# Substitutions in a nanobody against a fimbrial protein

The target was a fimbrial protein from Enterobacter agglomerans: MSVKNIPIYSKRTTVVILALSTFAVQPGVHAEQKGDERLVEFHGTLRKKPCHVAGGQDINVQFGNIGINRVDGQRYVKPVPYTLTCDEVNKAWSLGLSIKGIPAGFESTALKTSVAGLGIRILQNGKPLQINAVIPVNYQNPPVLQAVPVREEGTVLSEQDFSLTATLVAAYQ

The starting nanobody, numbered sequentially along its chain, was: QVQLQESGGGLVQAGGSLRLSCAASGSISSIYQMTWYRQAPGKQREWVATMNSSGRTQYASSVEGRFTLSRDNAKNTVYLQMNSLKPEDTAVYYCNLVQGGLEYWGQGTQVTVSS

Structure prediction before any mutation:
Amino acid sequence: MSVKNIPIYSKRTTVVILALSTFAVQPGVHAEQKGDERLVEFHGTLRKKPCHVAGGQDINVQFGNIGINRVDGQRYVKPVPYTLTCDEVNKAWSLGLSIKGIPAGFESTALKTSVAGLGIRILQNGKPLQINAVIPVNYQNPPVLQAVPVREEGTVLSEQDFSLTATLVAAYQ
Amino acid sequence: QVQLQESGGGLVQAGGSLRLSCAASGSISSIYQMTWYRQAPGKQREWVATMNSSGRTQYASSVEGRFTLSRDNAKNTVYLQMNSLKPEDTAVYYCNLVQGGLEYWGQGTQVTVSS
């Protein structure tokens, strides 16, 4: 009973919209990133071979400087630079894609950031994607994913760095 | 590994058209994502359009309806057809390729739209 890789040692794709940092006396404008995900298979049984997002590399999305008063869910759109590769493809298998993370309290299609009232909306082919929901995808025709800053209605933003992490998962269902 | 070369920029009057090319050379995978960005003087680089290897595209709202991506897989080249050009489209246009989790950048091509 063998699987090709019994620990998955390569980094898992993490949608890192900013570089990580938890506690720090660093007030700078730097992006934060953190997190990794690995598919771990513990069996010597027949299994569907895994899919890989971005070749197992971390994904970094940098927004740079964004205008506090220009955050409107349409400006500053960035693509999520991912590719999808599956070691084995079968048309009868249902492939799912999800972005896992903490939803913003004001919008379930946006990831919560380190800044109250600031979220990052995720788009699938231009349409908002529910955080943590698994959508069916076609391996030969994967979606284009995008990220866009969005502000909770009525929030006044101040100058500061922001960051968040999320995990992009591709798996057969 | 992968080198990207943009071409097709130049000077054009408002309302005119240009076609940019991004030719990729080196170890090119059949699985990639190609993106055009642009940067005007004194501004941050902004996203313009993206095409993945399956041909799905997305466009920034400022260019949708005017710009069209296409590709020639035999030449490993992605094209940006830019129609109805406006002075605000003036920028250096960069192509970006992602494959295997790695990003590659071209050196850019200047587009200048005069009024």

None of these binders was made or assayed, and all structures and binding effects are computed predictions.

1. The first design combined N52D and G100T. The binder's Asn52, in CDR2, had hydrogen-bonded to the backbone of target Pro142 and rested against Val144, while Gly100 in CDR3 only grazed the target. With both substitutions applied, predicted binding weakened sharply, and the starting sequence remained the baseline. No reliable complex emerged. Aspartate lacks asparagine's side-chain hydrogen-bond donor, which may have mattered, although Thr100 could also have contributed.

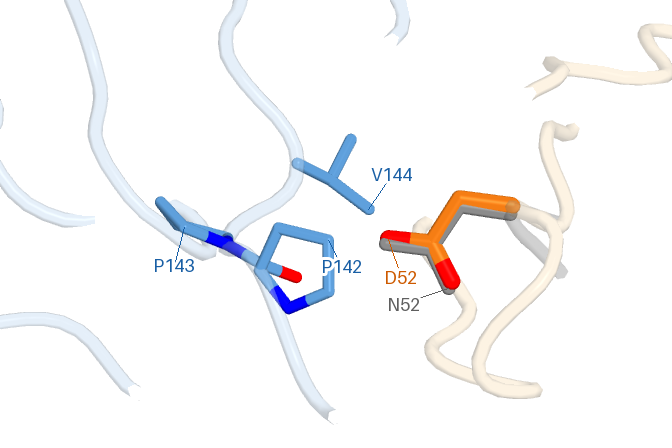
N52D overlaid on the baseline pose, with the old side chain gray, the new one orange, and target Pro142, Pro143 and Val144 blue. Here and below, any dashes link polar atoms that lie close in one sampled model; the description keeps to bonds found in a majority of the models.

2. Next came Q33Y and G100H. Gln33, in the binder's CDR1, had hydrogen-bonded to the backbone of target Val80, and Gly100 made only glancing contact. By the model's reckoning, this variant bound far more weakly than the baseline. It could not be placed confidently, perhaps because a rigid ring did not fit where flexible glutamine had.

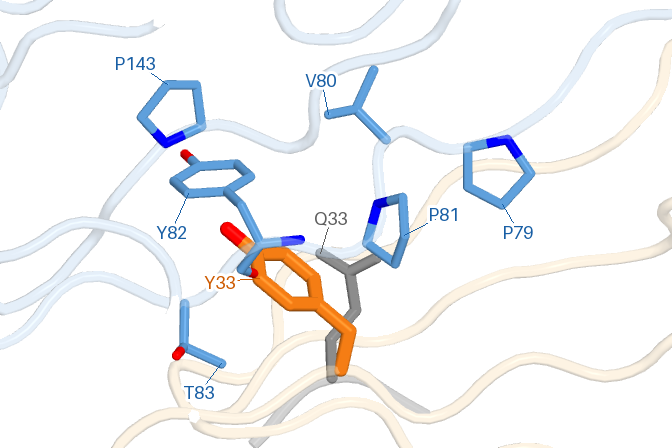
Q33Y overlaid on the baseline pose near target Val80, Pro81 and Tyr82.

3. I31R and Q33M both altered CDR1, where Ile31 had lain against target Thr83 and Thr85 and Gln33 had bonded to Val80. The model expected binding to rise, and this design became the baseline. Arg31 kept the Thr85 contact and reached target Tyr139, hydrogen-bonding to its backbone. Met33 traded a hydrogen bond for packing against target Val80, Pro81 and Tyr82, while binder Asn52 lost its Val144 contact. Arginine's reach and methionine's pliable, nonpolar chain could each have helped.

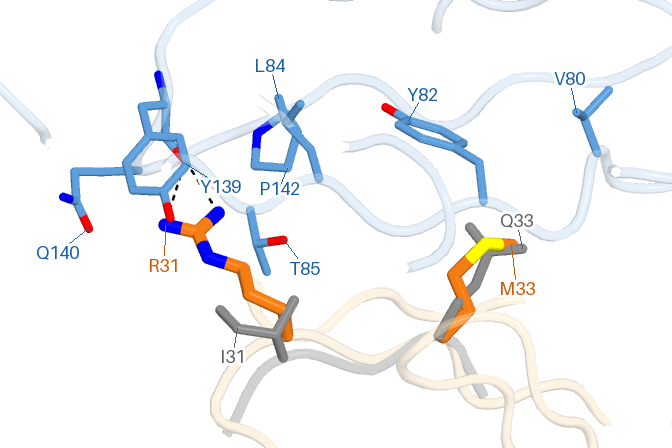
I31R and Q33M with target Val80, Tyr82, Thr85 and Tyr139.

4. This design paired M33V with R56T. Met33 had covered target Val80 to Tyr82, while Arg56 in CDR2 had hydrogen-bonded to target Asn141 and Pro142 and leaned on Asn125 and Pro143. Our calculations indicated that the pair strongly disfavored complex formation. No dependable pose was found. Both replacements branch close to the backbone, and may have been too short or awkwardly shaped for these contacts.

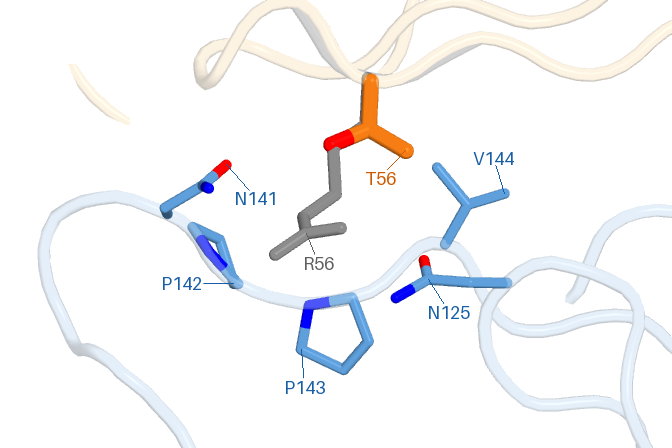
R56T overlaid on the baseline pose near target Asn125, Asn141 and Pro142.

5. R31G was tried with E103Q. Arg31 had engaged target Thr85 and Tyr139, whereas Glu103 in CDR3 had no lasting target contact. Compared with the baseline, the pair was predicted to reduce affinity greatly. The binder's position became uncertain, and removal of the whole Arg31 side chain seemed the likelier cause.

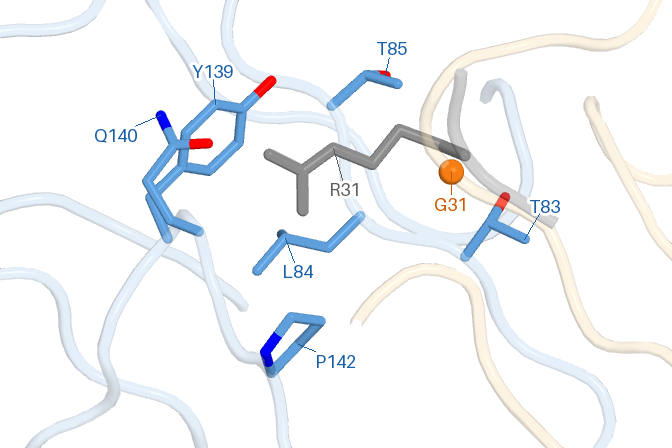
R31G overlaid on the baseline pose near target Thr85 and Tyr139.

6. Y32L and V98I changed CDR1 and CDR3, respectively. Tyr32 had merely brushed target Thr83, and Val98 had sat against target Pro81. When these were introduced, the modelled complex was much weaker, with no settled pose. Isoleucine may have crowded Pro81, or Tyr32 may have supported its own loop, but the contacts did not resolve this.

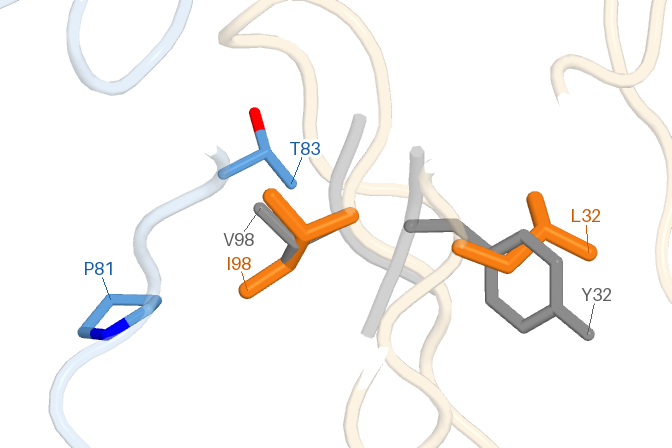
V98I and Y32L overlaid on the baseline pose near target Pro81 and Thr83.

7. T50M and R56W enlarged two CDR2 residues. Thr50 had lightly touched target Pro79 and Val144, and Arg56 had bonded to Asn141 and Pro142. With these applied, contact with the target was predicted to weaken severely. No trustworthy complex formed. Tryptophan probably could not reproduce arginine's hydrogen bonds, and methionine may have lacked room.

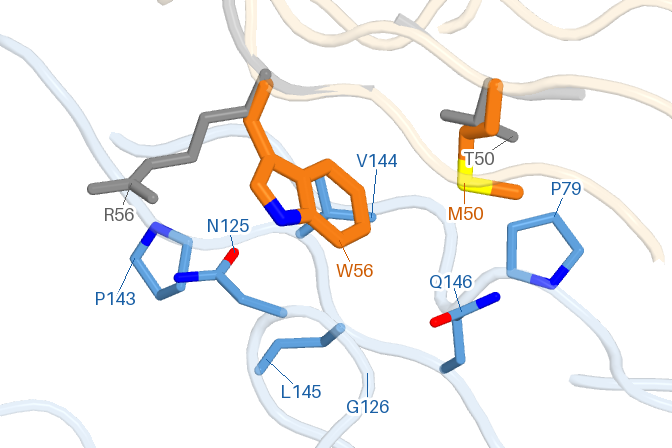
R56W and T50M overlaid on the baseline pose near target Pro79, Pro143 and Val144.

8. R31E and R56S replaced the binder arginines that had bonded to target Tyr139 and to Asn141 and Pro142, respectively. The model judged this variant a far weaker binder than the baseline and gave it no reliable placement. Glutamate cannot donate a hydrogen bond to a backbone carbonyl, and serine may have fallen short of the target loop.

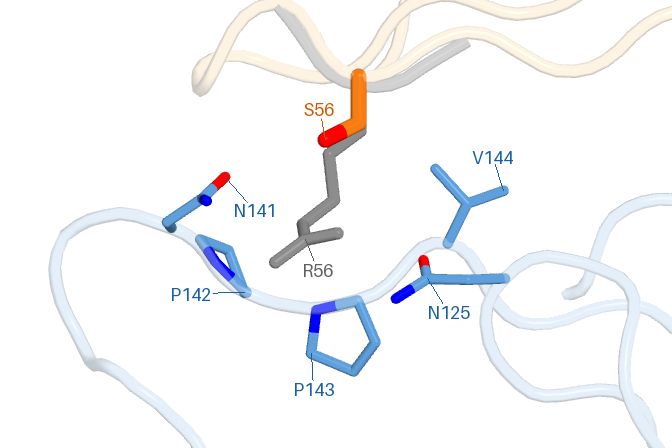
R56S overlaid on the baseline pose near target Asn141, Pro142 and Pro143.

9. The next pair was S54V and G100A. Ser54 in CDR2 had hydrogen-bonded to target Asn141, while Gly100 had skimmed target Ala54, Gly55, Gln57 and Thr83. The model expected binding to fall, though less drastically than in the preceding design. Val54 packed against Asn141 and Pro142 without the hydrogen bond, Ala100 grazed only Thr83, and binder Met33 lost contact with Tyr82. The extra packing may not have repaid the lost polar interaction.

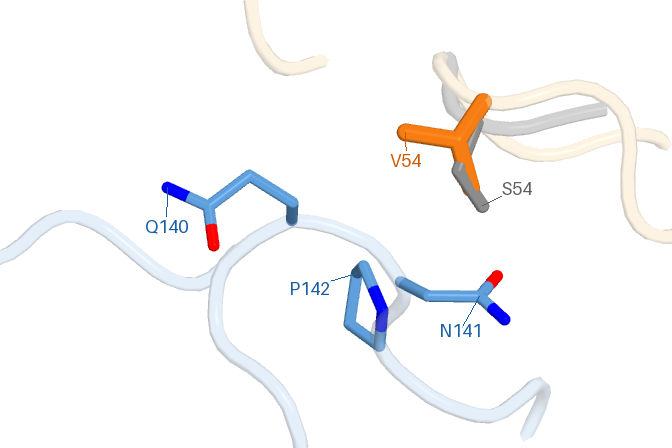
S54V with target Gln140, Asn141 and Pro142.

10. R56N was combined with G100R. Arg56 had spanned target Asn125 and Asn141 to Pro143, and Gly100 had hardly touched the target. Our calculations indicated that the pair favored complex formation, and it became the baseline. Asn56 retained hydrogen bonds to Asn141 and the Pro142 backbone, suggesting that a compact amide could do arginine's essential work. However, Arg100 made only faint contact and binder Met33 lost its Tyr82 packing, so the contacts did not explain the gain.

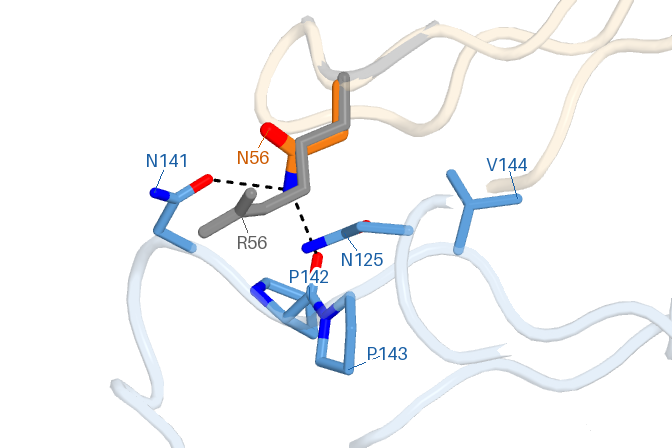
R56N with target Asn125, Asn141 and Pro142.

11. N52Q lengthened one CDR2 residue, and N56R restored arginine at another. Both asparagines had bonded to the backbone of target Pro142, and Asn56 also to Asn141. Relative to the baseline, the pair was predicted to cut affinity sharply, leaving no convincing pose. Because earlier baselines had accommodated Arg56, suspicion fell on Gln52, whose extra carbon may have displaced its amide.

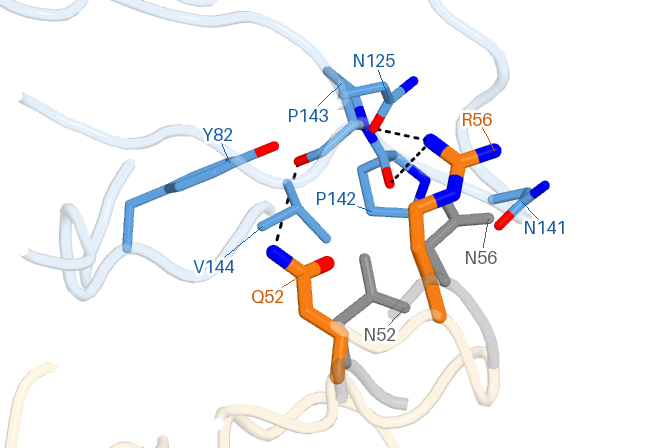
N56R and N52Q with target Asn141, Pro142 and Val144.

12. R31F and N56Y introduced aromatic rings. Arg31 had bonded to the backbone of target Tyr139, and Asn56 to target Asn141 and Pro142. With both in place, the predicted complex was far weaker and its arrangement uncertain. Phenylalanine offers no side-chain hydrogen bond, and tyrosine's hydroxyl probably lay too far out to replace the amide.

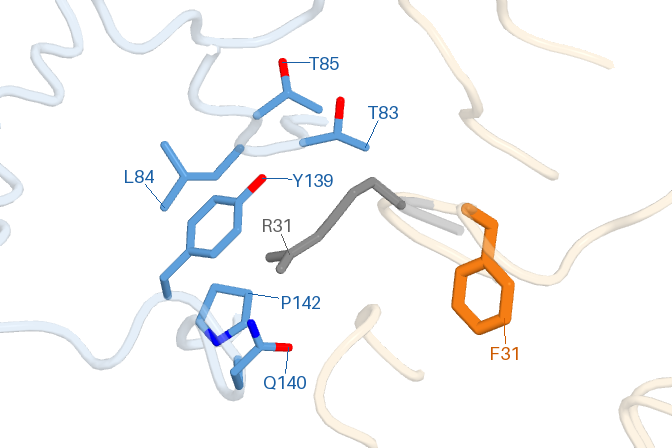
R31F overlaid on the baseline pose near target Thr85 and Tyr139.

13. This design carried M33W and N56V. Met33 had lain along target Pro79, Val80 and Pro81, while Asn56 had bonded to Asn141 and Pro142. Once they were applied, modelled binding weakened greatly, and no firm pose remained. Tryptophan may have been too bulky, and valine's side chain could not supply the lost hydrogen bonds.

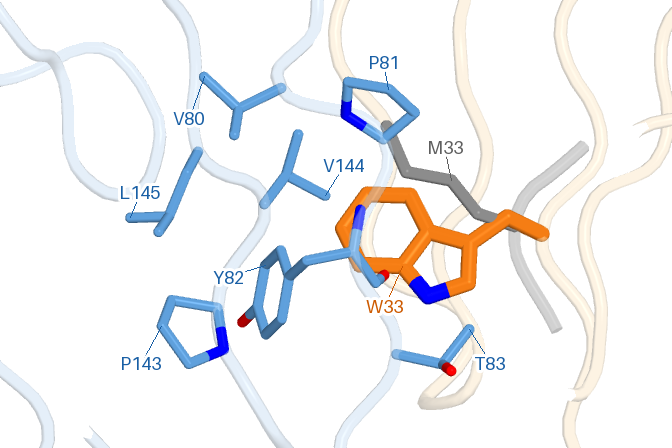
M33W overlaid on the baseline pose near target Val80, Pro81 and Tyr82.

14. N52T and S54G altered CDR2, where Asn52 had bonded to the backbone of target Pro142 and Ser54 to target Asn141. By the model's reckoning, this variant bound more strongly, and it became the baseline. Thr52 kept the hydrogen bond and added packing against Pro142 and Val144. The backbones of binder Gly54, Gly55 and Asn56 all bonded to Asn141, although binder Arg31 lost its Thr85 contact. Glycine's flexibility may have let the loop wrap around Asn141, but neither substitution was tested alone.

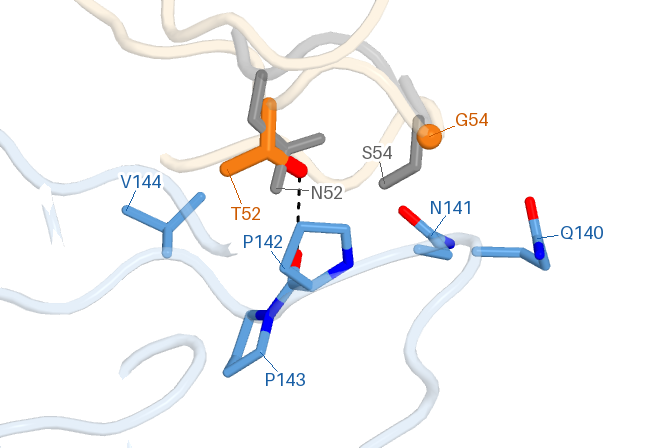
N52T and S54G with target Asn141, Pro142 and Val144.

15. M33I was paired with T57L. Met33 had rested on target Val80 and Pro81, while Thr57 in CDR2 scarcely touched target Val144. The model expected binding to fall steeply. Ile33 packed against Tyr82 instead, Leu57 remained peripheral, and binder Thr52 lost its hydrogen bond to Pro142. Branched isoleucine may have shifted the binder, or leucine may have disturbed CDR2.

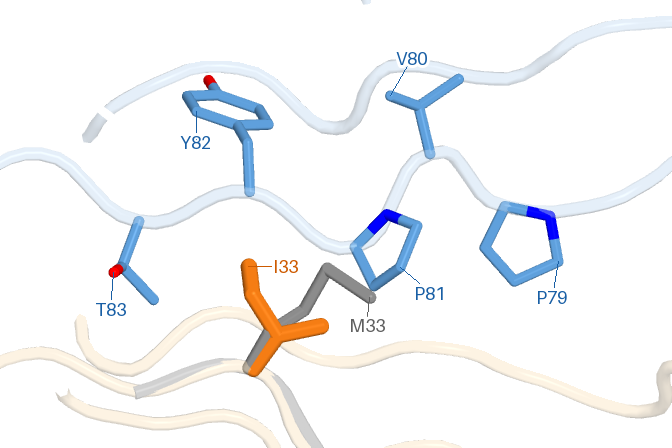
M33I with target Val80, Pro81 and Tyr82.

16. M33W returned alongside T52M. Met33 had packed against target Val80 and Pro81, and Thr52 had engaged target Pro142 and Val144. Our calculations indicated that the pair heavily disfavored complex formation, and they yielded no secure pose. Both replacements may have crowded the interface, and methionine lacked threonine's hydrogen-bonding hydroxyl.

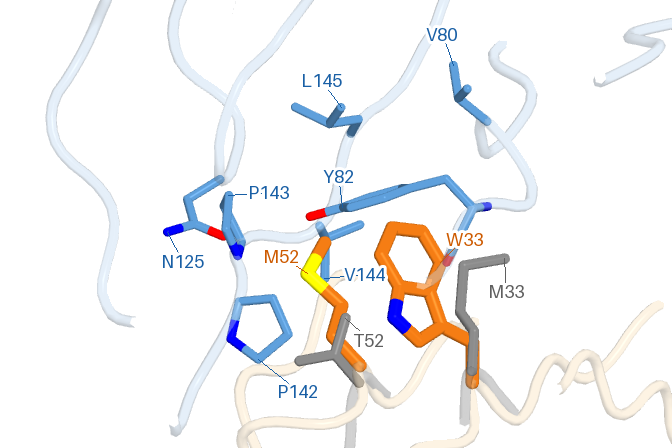
M33W and T52M overlaid on the baseline pose near target Val80, Pro142 and Val144.

17. T52M was also tried with G101M. Thr52 had bonded to target Pro142, while Gly101 in CDR3 had grazed target Ala54, Gly55, Gln57 and Thr83. Compared with the baseline, the pair was predicted to lower affinity greatly, again without a reliable pose. A second loss involving Met52 cast suspicion on it, although CDR3 may also have needed glycine's small size.

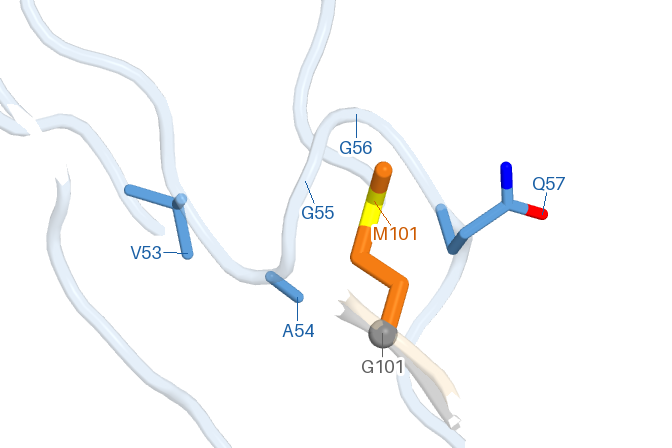
G101M overlaid on the baseline pose near target Ala54, Gly55 and Gln57.

Design 14 was the best overall, carrying I31R, Q33M, N52T, S54G, R56N and G100R. It had a confidently modelled interface and was predicted to bind far better than the start. Its sequence was: QVQLQESGGGLVQAGGSLRLSCAASGSISSRYMMTWYRQAPGKQREWVATMTSGGNTQYASSVEGRFTLSRDNAKNTVYLQMNSLKPEDTAVYYCNLVQRGLEYWGQGTQVTVSS

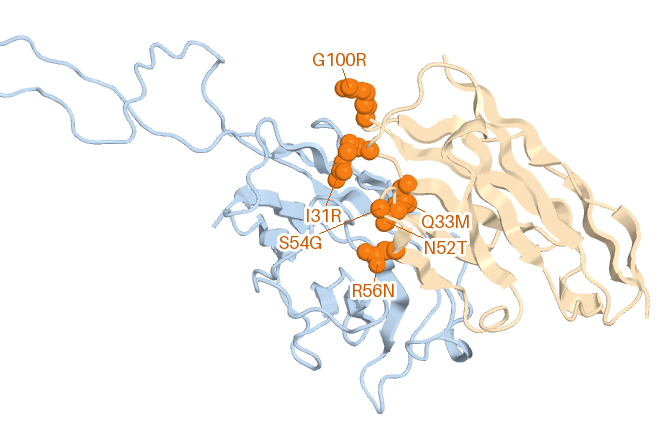
The final complex, with the target pale blue, the binder pale orange and the substituted side chains as orange spheres.

The predictions favored a compact, polar CDR2 against the target loop from Asn141 to Val144: threonine at binder position 52 for hydrogen bonding and packing, glycines at 54 and 55 for backbone bonds, and asparagine at 56. In CDR1, they favored a long donor, Arg31, reaching the backbones of target Leu84 and Tyr139, and a flexible, nonpolar Met33 on target Val80 and Pro81.

Unchanged binder residues completed the interface. Gln44 bonded to target Asn65, Trp47 covered Val77, Pro79 and Gln146, Thr50 met Val144, Gln58 bonded to Asn125, and Val98 rested on Pro81. Arg100 had no clear role.

The predictions argued against aromatic or beta-branched residues at binder positions 33 and 56, longer or acidic ones at 52, valine at 54, and glycine, glutamate or phenylalanine at 31. Because every substitution came with a partner, these preferences remained inferences.